Biochemist: The target is an Ada DNA repair metal-binding domain-containing protein from Pseudomonadota.

Target sequence: MPIEDPSCEDPARLWRAVQTRDRTQDGAFVYGVRTTGIYCRPSCPSRLALRQHVTFHSDWIAAEADGLRACLRCRPREGTQAKS

Starting antibody Fv, numbered sequentially along each chain: VH: EVQLVESGAEVKKPGASVKVSCKASGYTSTDYFMHWVRQAPGQRLEWMGWINPEKGGTKYSQKFQDRVTITRDTSASTAYMELSSLRSEDTAIYYCAREYGDEEDELYPYGYGYIEYWGQGTLVTVSS VL: QSALTQPASVSGSPGQSITISCTGTSSDIGFTDYVSWFQQHPGKAPKLMLYDVSKRASGVSSRFSGSKSGNTASLTISGLQAEDEADYYCSSLDKNYRWVFGGGTKLTVL

Structure prediction before any mutation:
Amino acid sequence: MPIEDPSCEDPARLWRAVQTRDRTQDGAFVYGVRTTGIYCRPSCPSRLALRQHVTFHSDWIAAEADGLRACLRCRPREGTQAKS
Amino acid sequence: EVQLVESGAEVKKPGASVKVSCKASGYTSTDYFMHWVRQAPGQRLEWMGWINPEKGGTKYSQKFQDRVTITRDTSASTAYMELSSLRSEDTAIYYCAREYGDEEDELYPYGYGYIEYWGQGTLVTVSS
Amino acid sequence: QSALTQPASVSGSPGQSITISCTGTSSDIGFTDYVSWFQQHPGKAPKLMLYDVSKRASGVSSRFSGSKSGNTASLTISGLQAEDEADYYCSSLDKNYRWVFGGGTKLTVL
């Protein structure tokens, strides 16, 4: 049976990218921390938040629409391509 | 050492606007969010909003969003708060205050949510 | 929007311990650990004492401690000294990512 699109929006995959600070995923998504109101790039060097507080967003525009603000350590707006 | 120096006291009439400045020194101003907080005589502290000094984005309290504008001049390391349509109840001390992150606790990146360094305050008096 | 609720005043004698409460809701104190306490002496700007509920700011005496349970944060000052006489404010981030302050508590050292 053909596999439907396997690529996107699997939270477990996105979380693994954050846990490993996978720089290859910078620009593919950003993650927010609901208890701080801050969003970061996947490779952010900050200590990991608890998974239960983490949200995933397709880009920085979506994160800011939800009221999150950019981490000034990892600067997730710089070098981030918006998906088309 | 971190210093935030605000502009001098002002006397305004009802209906006017005021623009308070806050010049930062002793740190890189684009690395930290700047807040504005006011305190009327004998009253509580009221949060007015913040600015991302690098990108210029802002967030305002619901109470002030229709009358407050927070801006910055990155080259002068200076933030500004402008409050329009002044009323007598706007008589207060207006503080700028910089966010800080505990560098020893890497859980919280730079510019996260606790306010540490305060300006000296600017008294704005609104009277007819 | 809403203020956090603090007692208007508390008092204590030198050497005693006192506790100041700060009560909010599940949309602020109960929502986040971004809870701070500020000390303000007359004519001065506020000074950060505690952040993240219980962490002391640089140079703050270990006599100052903080805790949180449910929707209430608490500041405890042990070994009360005359210089502790001041106004104390709590603050919190809320669910809309705005900051709210408590109404303030005047501490008198008798």

Structural biologist: The structures and binding outcomes here are all predictions, with no measurements behind them.

Biochemist: What does heavy-chain K55S do?

Structural biologist: This CDR-H2 lysine grazes the target's R77 and E78. With serine, predicted binding is stronger, and the variant becomes the incumbent, our best design so far. Serine just reaches R77, and the backbone of heavy-chain T30 gains a hydrogen bond to target R75. Removing a positive charge beside an arginine probably eases repulsion.

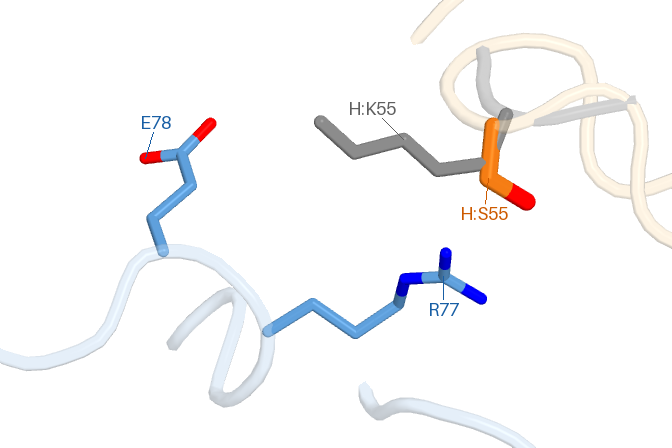
Heavy-chain K55S, with the old side chain gray, the new one orange, and target R77 and E78 blue. Dashes in these pictures mark polar contacts in a single prediction; the discussion ignores those that don't recur across predictions.

Biochemist: And heavy-chain P109Y, in CDR-H3?

Structural biologist: The proline rests against target R47. Predicted binding is much weaker after the swap. Tyrosine lies against target L72 and R73 instead, which apparently does not make up for losing proline, whose ring may help shape the loop.

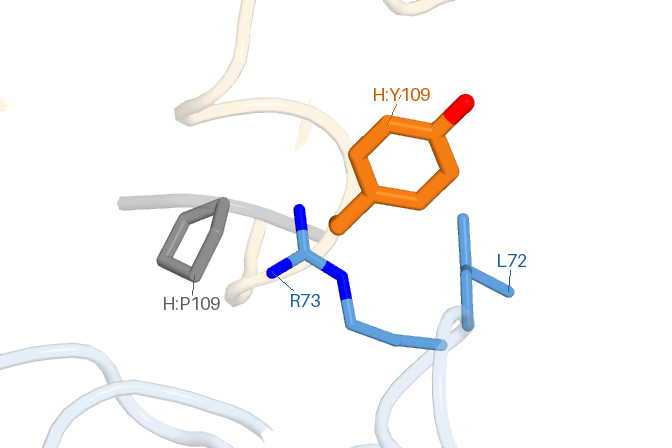
Heavy-chain P109Y with target L72 and R73, the old binder overlaid on the new pose.

Biochemist: What about heavy-chain G111P, in the same loop?

Structural biologist: In the incumbent, this glycine has no lasting contact with the target. The swap weakens predicted binding. Both the new proline and heavy-chain P109 gain packing against target R73, so the contacts don't explain the loss.

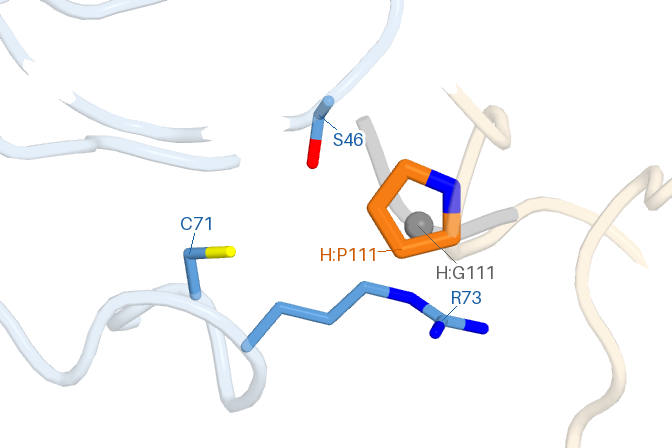
Heavy-chain G111P near target S46, C71 and R73.

Biochemist: How does heavy-chain D102W fare?

Structural biologist: This CDR-H3 aspartate forms a salt bridge with target R73. Predicted binding comes out much weaker. Tryptophan finds no stable partner, and the antibody shifts. Heavy-chain Y112 gains contacts with target G37, G67 and R69, but heavy-chain T30 and D31 lose target R75, and heavy-chain F33 loses target L72. In this setting, giving up the salt bridge seems to unsettle the wider interface.

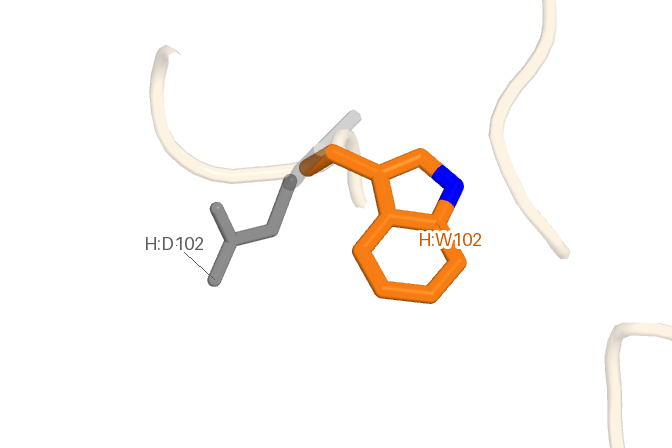
Heavy-chain D102W, with no target residue close enough to be drawn.

Biochemist: What happens with heavy-chain K59S?

Structural biologist: The lysine, in CDR-H2, only brushes target G67, yet serine makes predicted binding much weaker. It holds no contact of its own, and light-chain Y97 loses its packing against target T36. The long side chain may support the neighbouring light-chain loop.

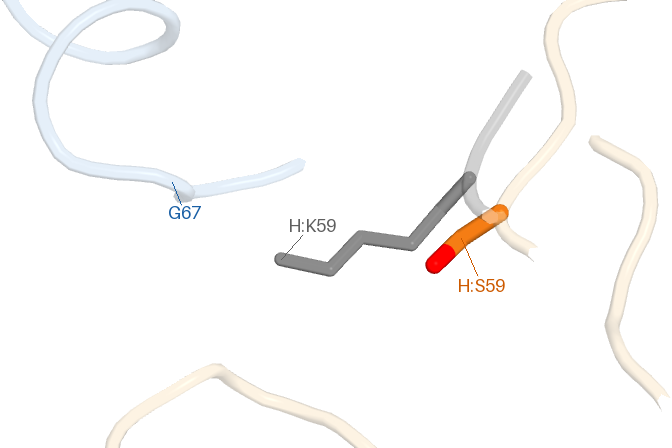
Heavy-chain K59S beside target G67.

Biochemist: Suppose we take heavy-chain P109Y + light-chain T32S?

Structural biologist: The proline sits against target R47, while the CDR-L1 threonine hydrogen-bonds to the backbone of target T35. Together the swaps give weaker predicted binding. The pose moves, with tyrosine keeping R47, serine hardly reaching T35, and light-chain Y97 coming off target T36. The lost hydrogen bond may matter, but the drop is smaller than with P109Y alone, so serine cannot simply be blamed.

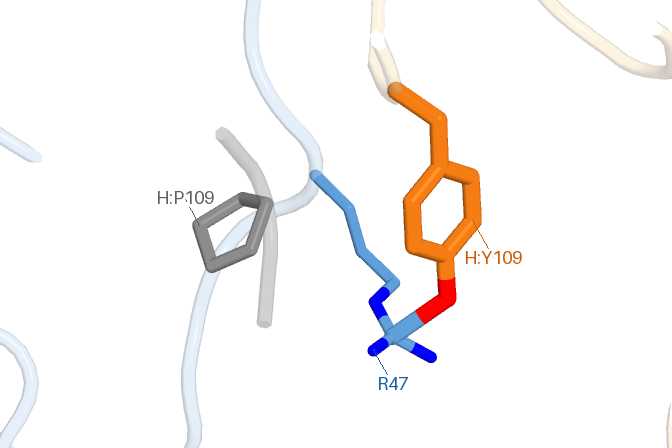
Heavy-chain P109Y with target R47, the old binder overlaid on the new pose.

Biochemist: And heavy-chain D102W + P109Y?

Structural biologist: The aspartate pairs with target R73, and the proline meets target R47. Predicted binding is far weaker, as with each swap separately. No reliable pose emerges, so there are no new contacts to interpret.

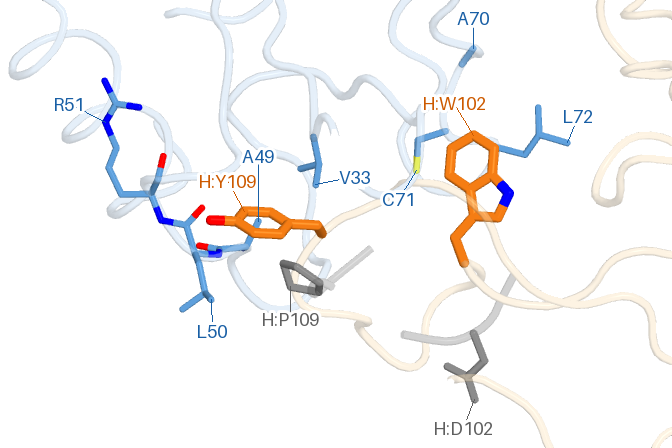
Heavy-chain D102W + P109Y overlaid on the earlier pose, with target residues including L50, R51, C71 and L72.

Biochemist: What about heavy-chain D31I, in CDR-H1?

Structural biologist: That aspartate makes a salt bridge with target R75. Isoleucine leaves predicted binding much weaker, and the antibody cannot be placed with confidence. A plausible reason is that a branched hydrocarbon offers arginine neither a charge nor a hydrogen-bond acceptor.

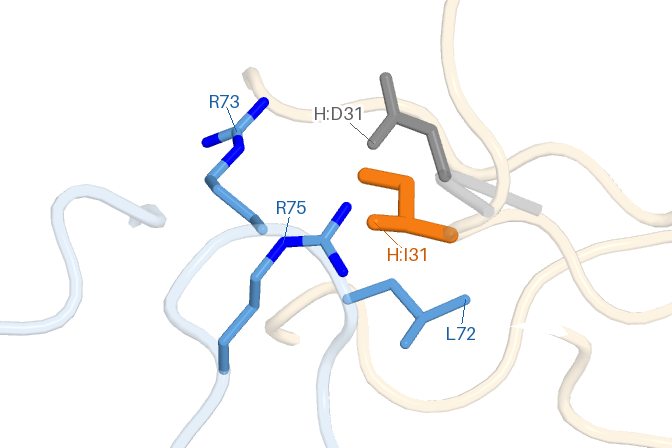
Heavy-chain D31I overlaid on the earlier pose, with target L72, R73 and R75.

Biochemist: And next door, heavy-chain Y32S?

Structural biologist: The tyrosine makes only glancing contact with target L72. Even so, predicted binding is much weaker with serine, which has no persistent target contact. The antibody repositions: heavy-chain Y110 meets target L72 and R73, and heavy-chain Y112 meets target G37, but CDR-H1 loses its bonds to R75 and its packing on L72. The ring probably braces that loop.

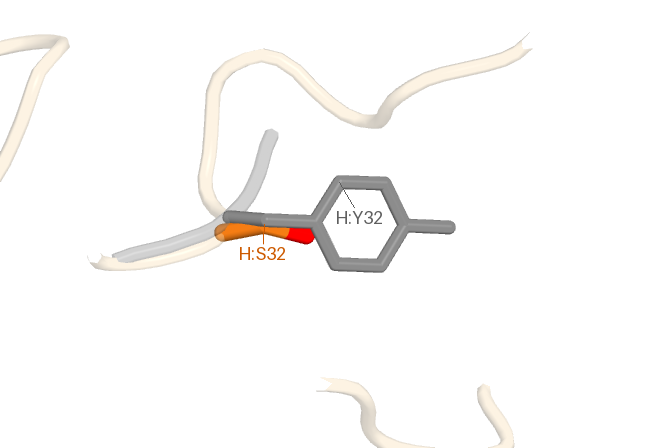
Heavy-chain Y32S, with no target residue near enough to show.

Biochemist: What comes of heavy-chain F33Y + G111P?

Structural biologist: The CDR-H1 phenylalanine lies against target R69 and L72, while the glycine has no regular partner. Predicted binding is stronger, so both swaps join K55S in the incumbent. Tyrosine keeps the packing and adds a hydrogen bond to the backbone of target A70, while proline makes no steady contact. Since G111P alone weakened predicted binding, the added hydroxyl likely makes the difference. Without F33Y alone, we can't say whether proline helps alongside it.

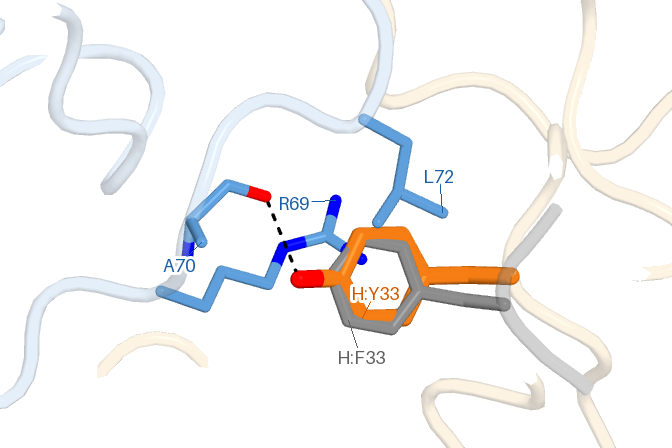
Heavy-chain F33Y with target R69, A70 and L72.

Biochemist: How about heavy-chain L107M?

Structural biologist: This CDR-H3 leucine has no consistent target contact in the incumbent. Predicted binding is essentially unchanged, so leucine stays. Methionine just skims target R47, presumably too lightly to matter.

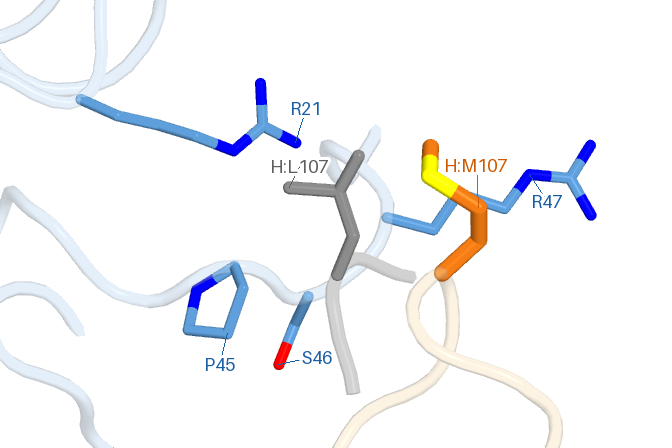
Heavy-chain L107M with target R21, P45, S46 and R47.

Biochemist: What does heavy-chain P109A + light-chain T32Q give?

Structural biologist: The proline now lightly touches target S46 and R47, and the threonine still bonds to the backbone of target T35. The result is much weaker predicted binding. Alanine keeps those faint contacts, but glutamine only brushes T35. Heavy-chain Y112 loses its packing on target C71 and its hydrogen bond to the backbone of target R73, and light-chain F31 comes off T35. A looser CDR-H3, a disturbed CDR-L1 or both could be responsible.

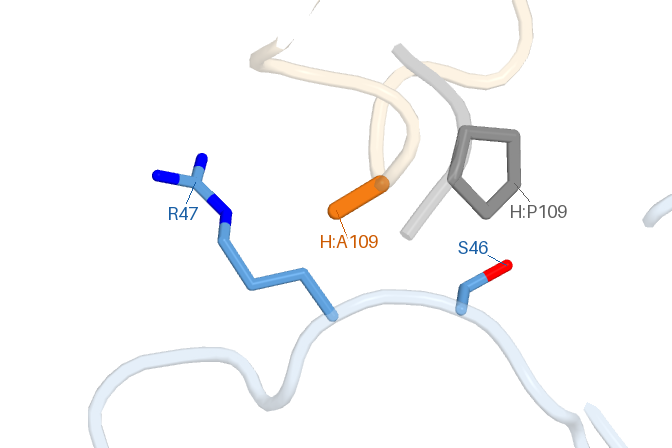
Heavy-chain P109A with target S46 and R47.

Biochemist: Back in CDR-H2, what about heavy-chain S55W?

Structural biologist: The serine is just within reach of target R77. With tryptophan, predicted binding is weaker, although the ring packs against that arginine. That contact doesn't explain the result, but serine outdoing both lysine and tryptophan suggests that a small, neutral side chain suits this spot.

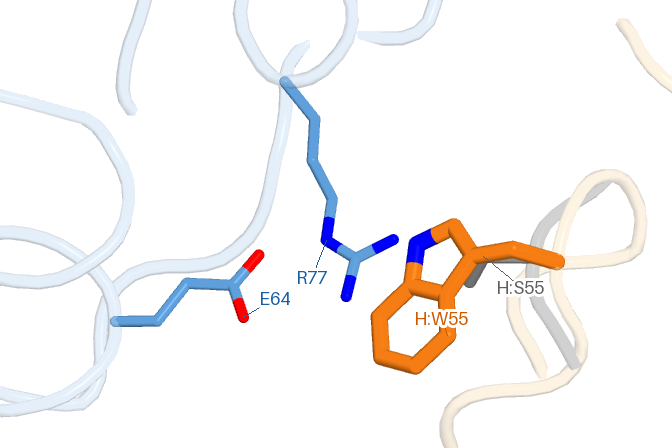
Heavy-chain S55W with target E64 and R77.

Biochemist: And heavy-chain D31N?

Structural biologist: The aspartate still has its salt bridge to target R75. Predicted binding stays about the same, and the incumbent keeps aspartate. Asparagine hydrogen-bonds to R75 instead. Set beside isoleucine, this suggests that a polar partner for the arginine matters more than a full charge.

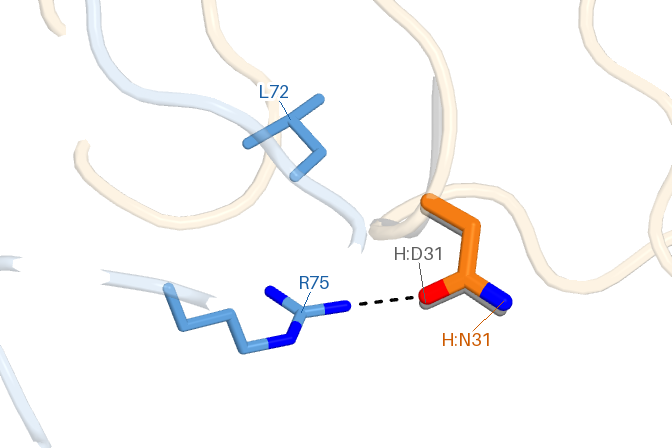
Heavy-chain D31N with target L72 and R75.

Biochemist: What does heavy-chain D102W do on the present incumbent?

Structural biologist: Here the aspartate has no sustained contact with the target. Predicted binding becomes stronger, and the swap is kept. Tryptophan packs against target L72 and R73, where a broad ring can cover both leucine's hydrocarbon and arginine's long side chain. With heavy-chain F33Y + G111P present, there is no salt bridge to sacrifice, and the loop probably presents this position differently. That could explain the reversal.

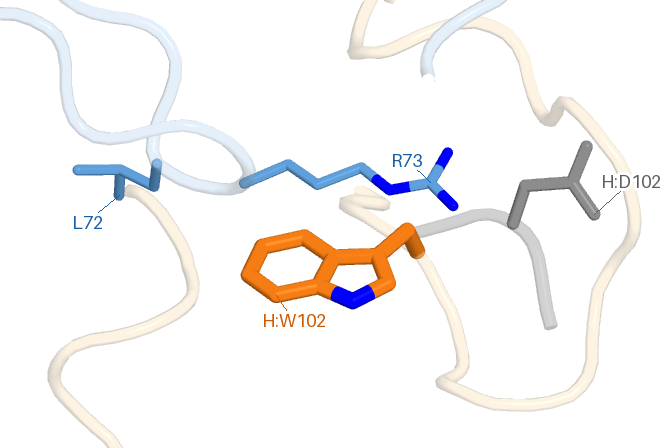
Heavy-chain D102W with target L72 and R73, the old binder overlaid on the new pose.

Biochemist: And light-chain L93M?

Structural biologist: This CDR-L3 leucine rests on target T36. There is no appreciable change in predicted binding, so leucine remains. Methionine makes the same contact, suggesting that either hydrophobic side chain can fill the space.

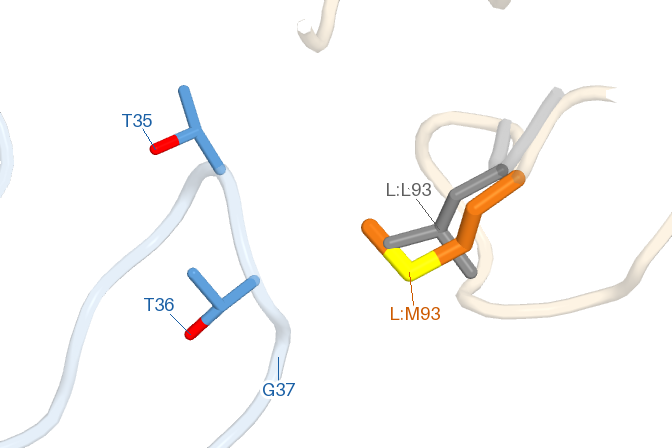
Light-chain L93M with target T35, T36 and G37.

Biochemist: Which design is best overall?

Structural biologist: The one carrying heavy-chain F33Y + K55S + D102W + G111P. Its predicted binding is much stronger than the starting antibody's, and its interface is modelled with confidence.

Its sequence: VH: EVQLVESGAEVKKPGASVKVSCKASGYTSTDYYMHWVRQAPGQRLEWMGWINPESGGTKYSQKFQDRVTITRDTSASTAYMELSSLRSEDTAIYYCAREYGWEEDELYPYPYGYIEYWGQGTLVTVSS VL: QSALTQPASVSGSPGQSITISCTGTSSDIGFTDYVSWFQQHPGKAPKLMLYDVSKRASGVSSRFSGSKSGNTASLTISGLQAEDEADYYCSSLDKNYRWVFGGGTKLTVL

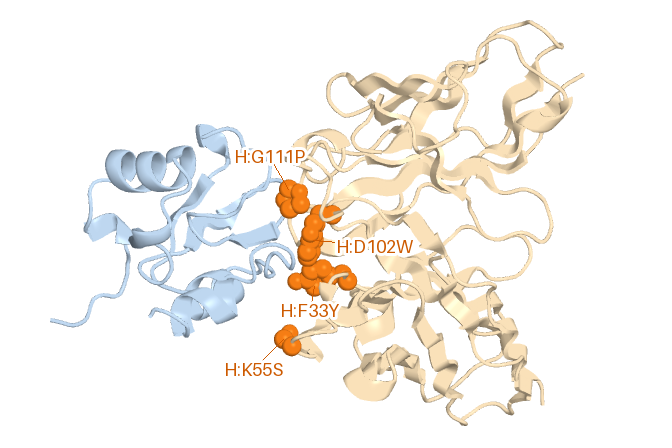
The whole final complex, with the target pale blue, the binder pale orange, and side chains that differ from the start as orange spheres.

Biochemist: So what does this target want from a binder?

Structural biologist: The predictions favor meeting its arginine-rich surface with polar partners and aromatic rings. Heavy-chain D31 and E54 pair with target R75, though asparagine also serves at position 31. Heavy-chain E99 pairs with target R69, which heavy-chain W50 and light-chain W99 pack against.

Around target L72, they favor aromatics, including ones that also hydrogen-bond to the backbone: heavy-chain Y33 reaches target A70, and heavy-chain Y112 reaches target R73. Heavy-chain W102 adds packing there, but was favored only with Y33 and P111 already in that chain. Light-chain F31, T32, Y34, L93 and Y97 cover the loop around target T35 and T36, with T32 and Y97 bonding to its backbone, and either leucine or methionine fitting position 93.

On the heavy chain, the predictions also favor a small, neutral residue at 55 and keeping proline at 109. They argue against a hydrophobic residue like isoleucine at 31, and against trimming Y32 or K59 to serine, since those side chains hardly touch the target but appear to support residues that do.